The target was a response regulatory domain-containing protein from an Alphaproteobacteria bacterium.

Target sequence: MNKAIIIMLISVNDMPRPRLLIIDDEEMFCAFVAEVAEEMGYEVRVLTTSGEFIATFNAFQPQAVFLDMVMPELDGTEITRLLAERKFCGKLFIVTGYNQQYSKIAKALGELGGLSDVERLSKPLRLEELRRVLRI

The binder was a helical minibinder of 78 residues, with the starting sequence: NEEENEEIEKEVEKIAEKLSVERLEATLKILLIIIDVLLALAKAVKDSDPELKDALYDAIFKLARIYKVVAEVKRRQQ

Folding the sequences together gives this model.
Amino acid sequence: MNKAIIIMLISVNDMPRPRLLIIDDEEMFCAFVAEVAEEMGYEVRVLTTSGEFIATFNAFQPQAVFLDMVMPELDGTEITRLLAERKFCGKLFIVTGYNQQYSKIAKALGELGGLSDVERLSKPLRLEELRRVLRI
Amino acid sequence: NEEENEEIEKEVEKIAEKLSVERLEATLKILLIIIDVLLALAKAVKDSDPELKDALYDAIFKLARIYKVVAEVKRRQQ
């Protein structure tokens, strides 16, 4: 096989990876989601605190966000508000292990603020569900 | 402002910690009713009155954070 053909085939297979930002203080959960997403072709960044959200969001430009509703310094409704203000047009997954009503309110606030693709997920997340929601 | 909101949330947490589980549950139900009404109003207003929509959005946001505070106190007492 010609080297030029091999290089061309390699270049076609280097399509841009979708970018996933995970905002959750549970390191083991983040590692699980990141591993699955990377297997599915995502480039992943993880924030375990909310303090660097704006800088990371601007630099990383994600197409998808996994957002935990409870963070030490900034809760999920505040992050949802910031995403709406920045006209985020990707997929927002609001993840909760606990308060289903709070996640419903956060989704409604996100939609009222202009977010068009918000889905609620409950912890624990099964592997099959995670693969389904991350499928491009 | 955010500092005023945080002070209110801390005061609400202190009050909530003195309430029974039954009173916390009743408080959460009332908060949901208020939030649902404000959401319905905000949807009805949409772009016809942007100033009112923004005020409703802000109120809903603040109440949602109060809801979370009370819900967390209830969870810790169970």
């Amino acid at each position: 096989m010609n080297k030029a053909i091999i290089i061309m085939l390699i270049s076609v297979n280097d399509m841009p990876r979708p970018r996933l930002l995970i905002i959750d203080d549970e390191e083991m959960f983040c590692a699980f989601v990141a591993e699955v997403a990377e297997e599915m072709g995502y480039e992943v960044r993880v924030l375990t605190t909310s303090g660097e959200f704006i800088a990371t969001f601007n630099a990383f430009q994600p197409q998808a966000v996994f957002l935990d509703m409870v963070m030490p310094e900034l809760d999920g409704t505040e992050i949802t508000r910031l995403l709406a203000e920045r006209k985020f047009c990707g997929k927002l997954f609001i993840v909760t292990g606990y308060n289903q009503q709070y996640s419903k309110i956060a989704k409604a606030l996100g939609e009222l603020g202009g977010l068009s693709d918000v889905e609620r997920l409950s912890k624990p997340l099964r592997l099959e569900e995670l693969r389904r929601v991350l499928r491009i | 402002n955010e500092e005023e909101n945080e002070e209110i949330e801390k005061e609400v947490e202190k009050i909530a910690e003195k309430l029974s589980v039954e009173r916390l549950e009743a408080t959460l139900k009332i908060l949901l009713i208020i939030i649902d009404v404000l959401l319905a109003l905000a949807k009805a207003v949409k772009d016809s009155d942007p100033e009112l929509k923004d005020a409703l959005y802000d109120a809903i946001f603040k109440l949602a954070r109060i809801y979370k505070v009370v819900a967390e106190v209830k969870r810790r007492q169970q």

The site on the target combined a hydrophobic helical face (Y102, I105, A108, L109 and L112) with polar and charged helical residues, including T77, E78, R81 and Q101, and the loop residues D75, Y98 and N99. The starting binder met it mainly through helices 2 and 3.

All structures were computed, and every gain, loss or retention of binding was a prediction rather than a measurement. Each variant was made from, and compared with, the best design up to that point, called the parent sequence. All mutations were in the binder.

## Variant 1: Y57S

Y57S, in helix 3, was predicted to boost binding. The tyrosine had lain against target R81, L109, L112 and G113, whereas the serine only grazed L109 and L112. Binder K53 also stopped packing on target L112. The reduced contact did not explain the gain, although the large ring may have kept the helix from settling against the target. Y57S was carried forward in the parent sequence.

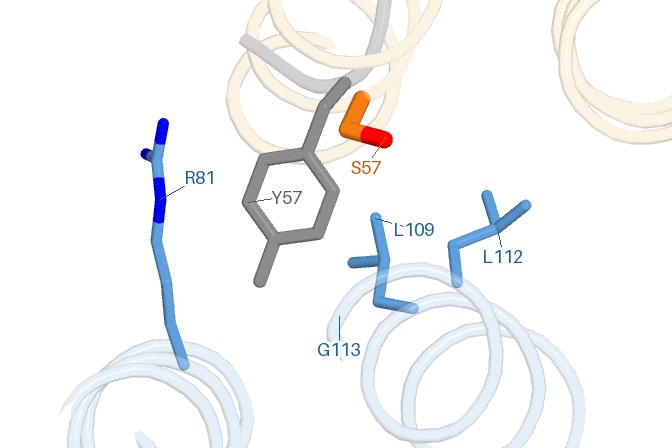
Y57S is shown with target R81, L109, L112 and G113, with the old side chain in gray, the new one in orange and target residues in blue. Throughout, dashed lines are the polar contacts of just the one model drawn; the text goes by what most predictions agree on, which may be fewer bonds.

## Variant 2: L32Y/L39M

The helix 2 pair L32Y/L39M left predicted binding about the same. Y32 kept the leucine's contact with target Q101 and M39 kept the one with target A108, and both longer side chains also reached target I105. Elsewhere, binder K53 regained its packing on target L112, while binder R65 lost a salt bridge to target D75. The extra coverage of I105 brought no net benefit, and the pair was not kept.

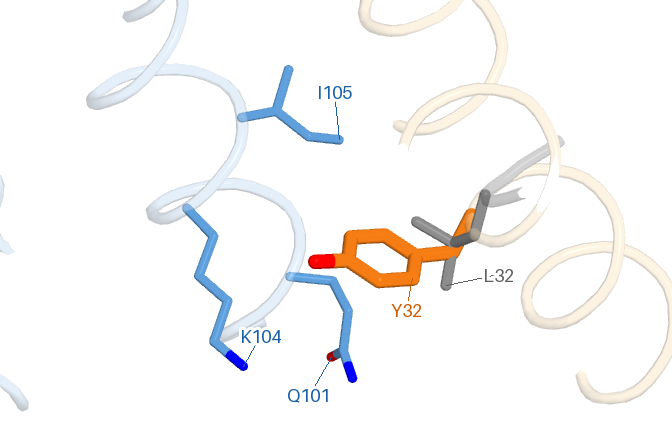
L32Y is shown with target Q101, K104 and I105.

## Variant 3: F61Y

F61Y, in helix 3, was predicted to preserve binding. Both rings rested on target T77, E78 and R81, but the tyrosine lacked the phenylalanine's contact with L109. The largely polar surroundings probably accommodated the added hydroxyl without rewarding it. The parent sequence retained F61.

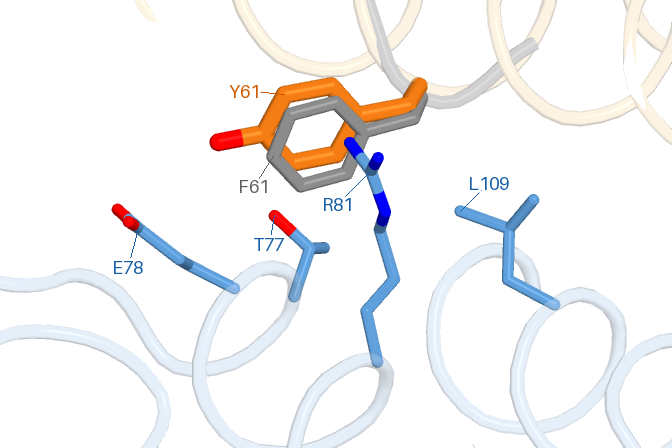
F61Y is shown with target T77, E78, R81 and L109.

## Variant 4: E72D

With E72D, near the end of helix 3, predicted binding was essentially unchanged. The glutamate had made only marginal contact with target Y98, and the shorter aspartate formed a hydrogen bond to it. Such a bond at the rim of an interface competes with water, which may be why it added little. The mutation was not adopted.

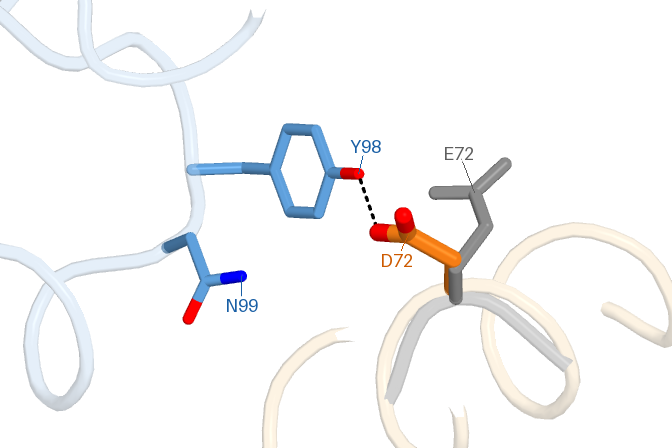
E72D is shown with target Y98 and N99.

## Variant 5: L39V

L39V, in helix 2, had no appreciable effect on predicted binding. Valine packed on target A108 as leucine had, suggesting that a shorter hydrophobic side chain was enough to cover this small residue. The parent sequence kept L39.

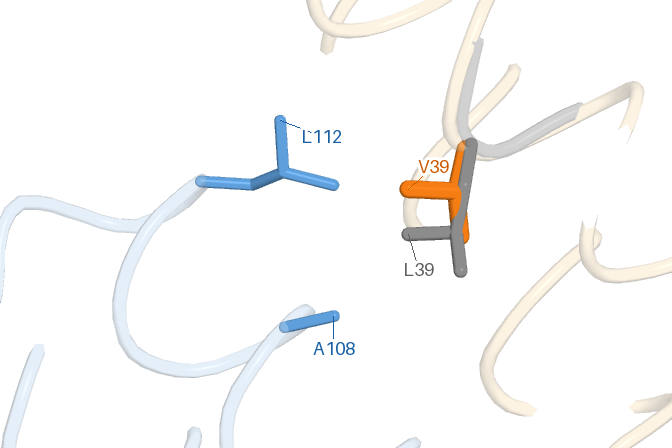
L39V is shown with target A108 and L112.

## Variant 6: K53F

K53F, in helix 3, was predicted to weaken binding severely. The lysine had been in light contact with target L112, and with phenylalanine the complex could no longer be modelled with confidence, so no new contacts could be assigned. A flexible, charged side chain may have suited this edge of the site better than a hydrophobic one. The variant was discarded.

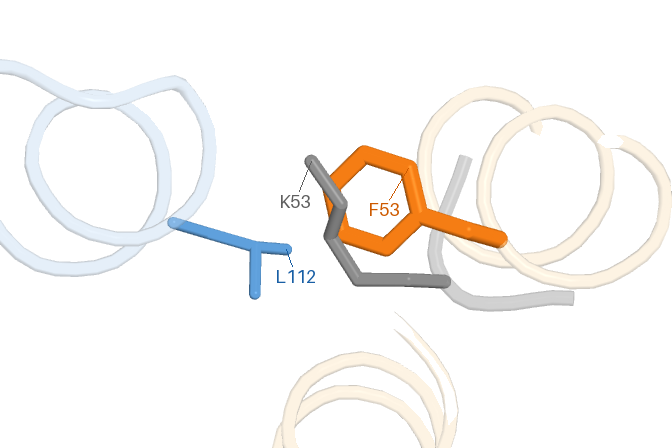
K53F is shown with target L112.

## Variant 7: K43F

K43F, in helix 2, was predicted to strengthen binding. Whereas the lysine had scarcely reached target L112, the phenylalanine packed against both E111 and L112. The ring probably shielded the leucine and the aliphatic part of the glutamate from water, extending the interface along the target helix. K43F joined Y57S in the parent sequence.

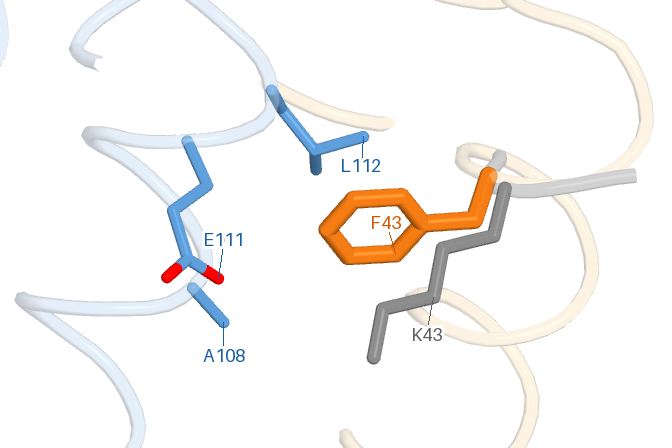
K43F is shown with target A108, E111 and L112.

## Variant 8: S57L

Predicted binding was sharply diminished by S57L. The serine had sat lightly against target L109 and L112, and the leucine variant yielded no reliable binding arrangement. Together with the earlier gain from removing tyrosine, this suggested that position 57 favored a small side chain despite its hydrophobic neighbors on the target. Size alone did not explain why leucine was so disruptive when tyrosine had still allowed a complex. S57 was retained.

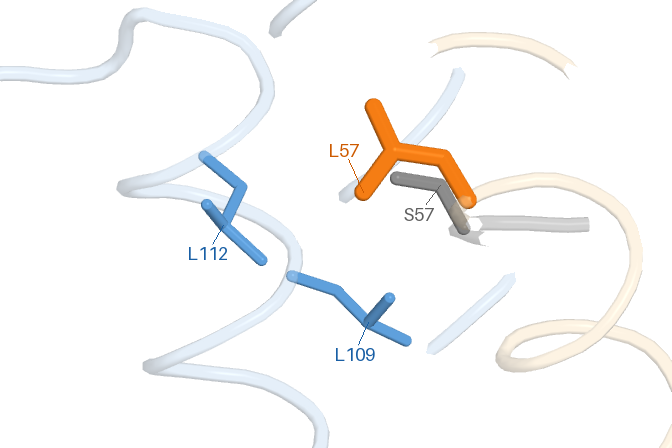
S57L is shown with target L109 and L112.

## Variant 9: Y67Q

Y67Q, in helix 3, was predicted to leave binding much as it was. The tyrosine's packing on target Q101 gave way to a hydrogen bond between the glutamine and target N99. One interaction may have compensated for the other in this polar part of the site. The parent sequence kept Y67.

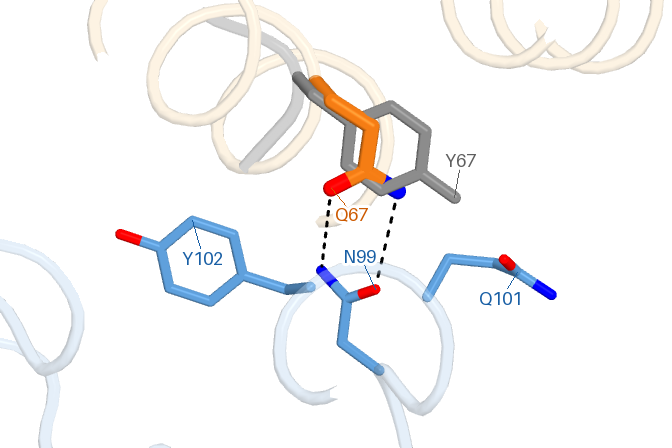
Y67Q is shown with target N99, Q101 and Y102.

## Variant 10: I35F/E72G

I35F/E72G was predicted to diminish binding. In helix 2, F35 packed on target I105 as the isoleucine had. In helix 3, G72 made no lasting contact, whereas E72 had hydrogen-bonded to target Y98 in this parent sequence. Binder Y67 also shifted from target Q101 to Y102. Crowding by the ring, loss of the hydrogen bond or the low helix propensity of glycine could each have contributed, but the two mutations were not separated. Neither was kept.

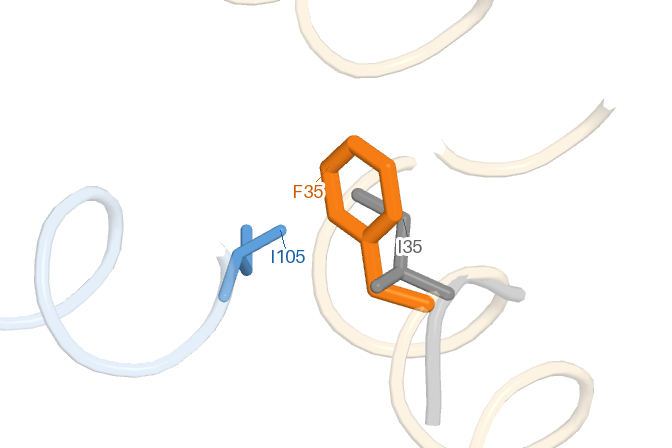
I35F is shown with target I105.

## Variant 11: A42G/R75H

A42G/R75H was predicted to boost binding. In helix 2, the alanine had packed on target L112, which the glycine only brushed. At the end of helix 3, histidine took over the arginine's packing on target Y98. Binder Y67 gained contact with target I105, while hydrogen bonds from binder K53 to the backbone of target L112 and from binder E72 to target Y98 were lost.

Removing the methyl group may have let helix 2 sit closer, or the histidine ring may have fitted Y98 better, but neither mutation was tested alone. Both entered the parent sequence.

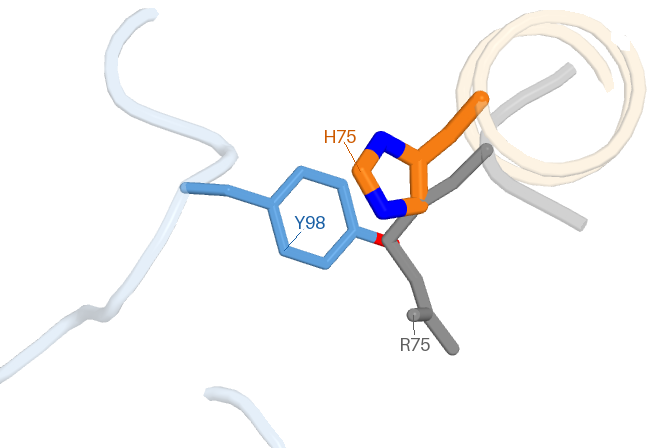
R75H is shown with target Y98.

## Variant 12: E72D

Tried on the updated parent sequence, E72D was predicted to preserve binding. Aspartate again turned a faint contact with target Y98 into a hydrogen bond. The same result in two backgrounds suggested that this bond contributed little, and E72 stayed.

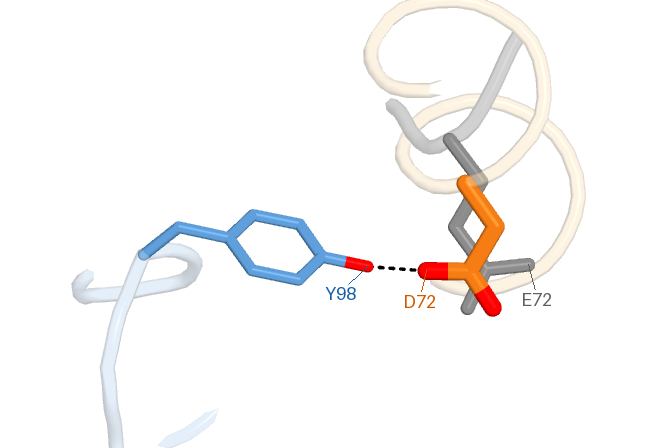
E72D is shown with target Y98.

## Variant 13: L32I

L32I made little difference to predicted binding. Isoleucine packed on target Q101 as leucine had, and binder Y67 picked up a contact with target Y102. This agreed with the earlier tyrosine-containing variant in suggesting that position 32 tolerated different side-chain shapes. The mutation was not carried forward.

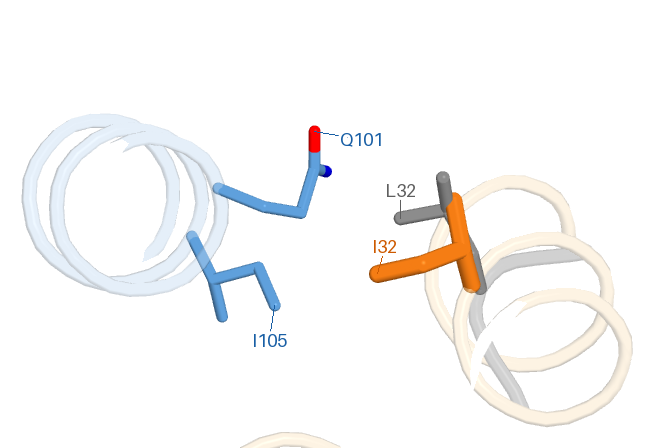
L32I is shown with target Q101 and I105.

## Variant 14: K46T/K68V

K46T/K68V was predicted to weaken binding greatly. In helix 2, T46 lost the lysine's slight contact with target L112. In helix 3, V68 still packed on target Y102, and binder E72 regained its hydrogen bond to target Y98.

These modest contact changes did not account for so large a loss. Both mutations removed a positive charge and introduced a beta-branched residue, which helices accommodate less readily. K68 had also formed a salt bridge with target D75 in the starting design, so its charge may have mattered, but its role was not isolated. Both lysines were retained.

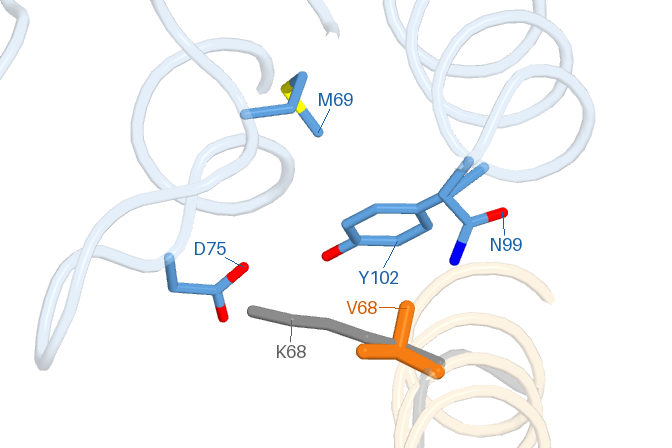
K68V is shown with target M69, D75, N99 and Y102.

## Variant 15: A64P

A64P, in the middle of helix 3, was predicted to diminish binding drastically. The proline packed on target Y102 and I105, which the alanine had only skimmed. Binder R65 gained packing on target D75 and binder K68 a hydrogen bond to the backbone of target L74, while binder Y67 lost target I105. Proline lacks the amide hydrogen needed for helical hydrogen bonding, so distortion of the main binding helix probably outweighed the new contacts. A64 was kept.

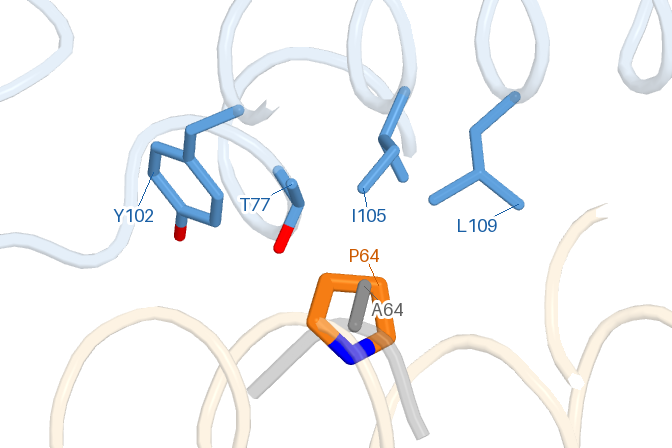
A64P is shown with target T77, Y102, I105 and L109.

## Variant 16: F43M/H75V

Binding was predicted to weaken with F43M/H75V. M43 kept the phenylalanine's contact with target L112 but not with E111, and V75 hardly reached target Y98, on which the histidine had packed. Replacing both rings thus thinned the contacts at opposite ends of the site, although the share of each mutation was unknown. The parent sequence was unchanged.

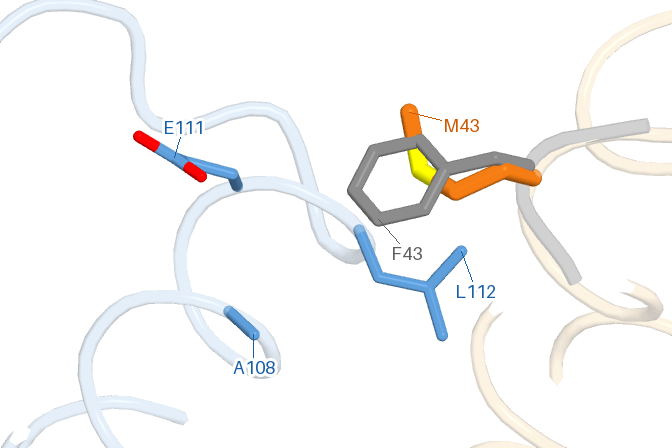
F43M is shown with target A108, E111 and L112.

## Variant 17: L39V/D58Q

L39V/D58Q was predicted to diminish binding. V39 still packed on target A108, but in helix 3 the salt bridge between D58 and target R81 was reduced to a glancing contact by the neutral glutamine. Packing was also lost between binder K53 and target L112, binder F61 and target R81, and binder Y67 and target I105. Because L39V alone had been neutral, albeit in an earlier parent sequence, loss of the salt bridge was the likelier cause. The pair was dropped.

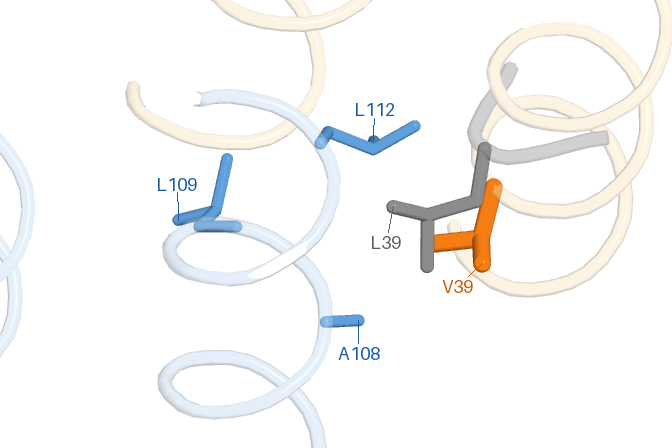
L39V is shown with target A108, L109 and L112.

## Variant 18: K53L

K53L was predicted to weaken binding. Leucine packed on target L112, as the lysine did in this parent sequence, and binder K46 gained a hydrogen bond to the backbone of target E111. These contacts did not explain the decline. With the K53F result, it suggested that the lysine's charge or flexibility suited this position better than a purely hydrophobic side chain. K53 was retained.

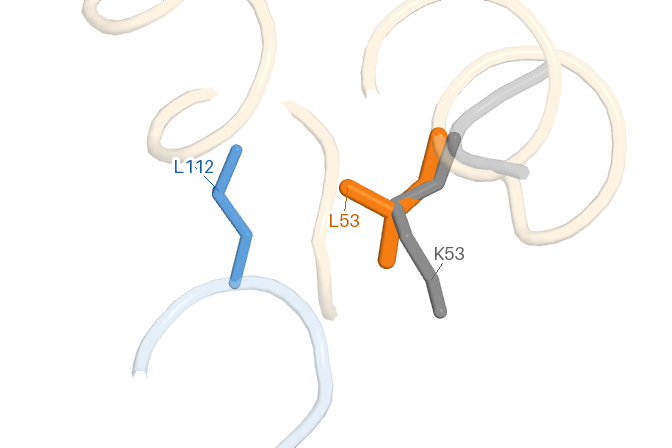
K53L is shown with target L112.

## Final design

The best design was variant 11, which carried A42G/K43F/Y57S/R75H. It was predicted to bind far more strongly than the starting design, and its interface was modelled with confidence.

Final sequence: NEEENEEIEKEVEKIAEKLSVERLEATLKILLIIIDVLLALGFAVKDSDPELKDALSDAIFKLARIYKVVAEVKHRQQ

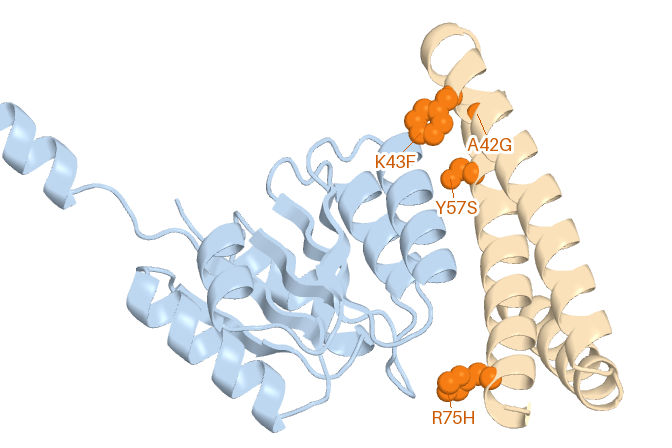
The final complex is shown with the target in pale blue, the binder in pale orange and the side chains that differ from the start as orange spheres.

## What the target favored

The predictions favored a hydrophobic core in which binder I35, L39 and I60 covered target I105, A108 and L109, with an aromatic residue at binder position 61 over target T77, E78 and R81. At one end of the site they favored phenylalanine at position 43 against target E111 and L112, a small residue such as serine at 57, and lysine at 53. An acidic residue at 58, paired with target R81, also appeared to be preferred. Toward the other end, binder K68 lay on target Y102 and binder H75 on target Y98, although the support for these residues, as for G42 and K46, came only from paired mutations.

Binder positions 32, 39 and 67 accepted the alternatives tried in neutral variants, as did 61 with tyrosine and 72 with aspartate, all without predicted gain. The predictions disfavored bulky residues at 57, hydrophobic replacements at 53, proline at 64 within helix 3, and replacing both K46 and K68 with short, uncharged residues. Added contacts were not enough in themselves, and appeared to help only where the side chain suited both its target neighbors and the binder's helices.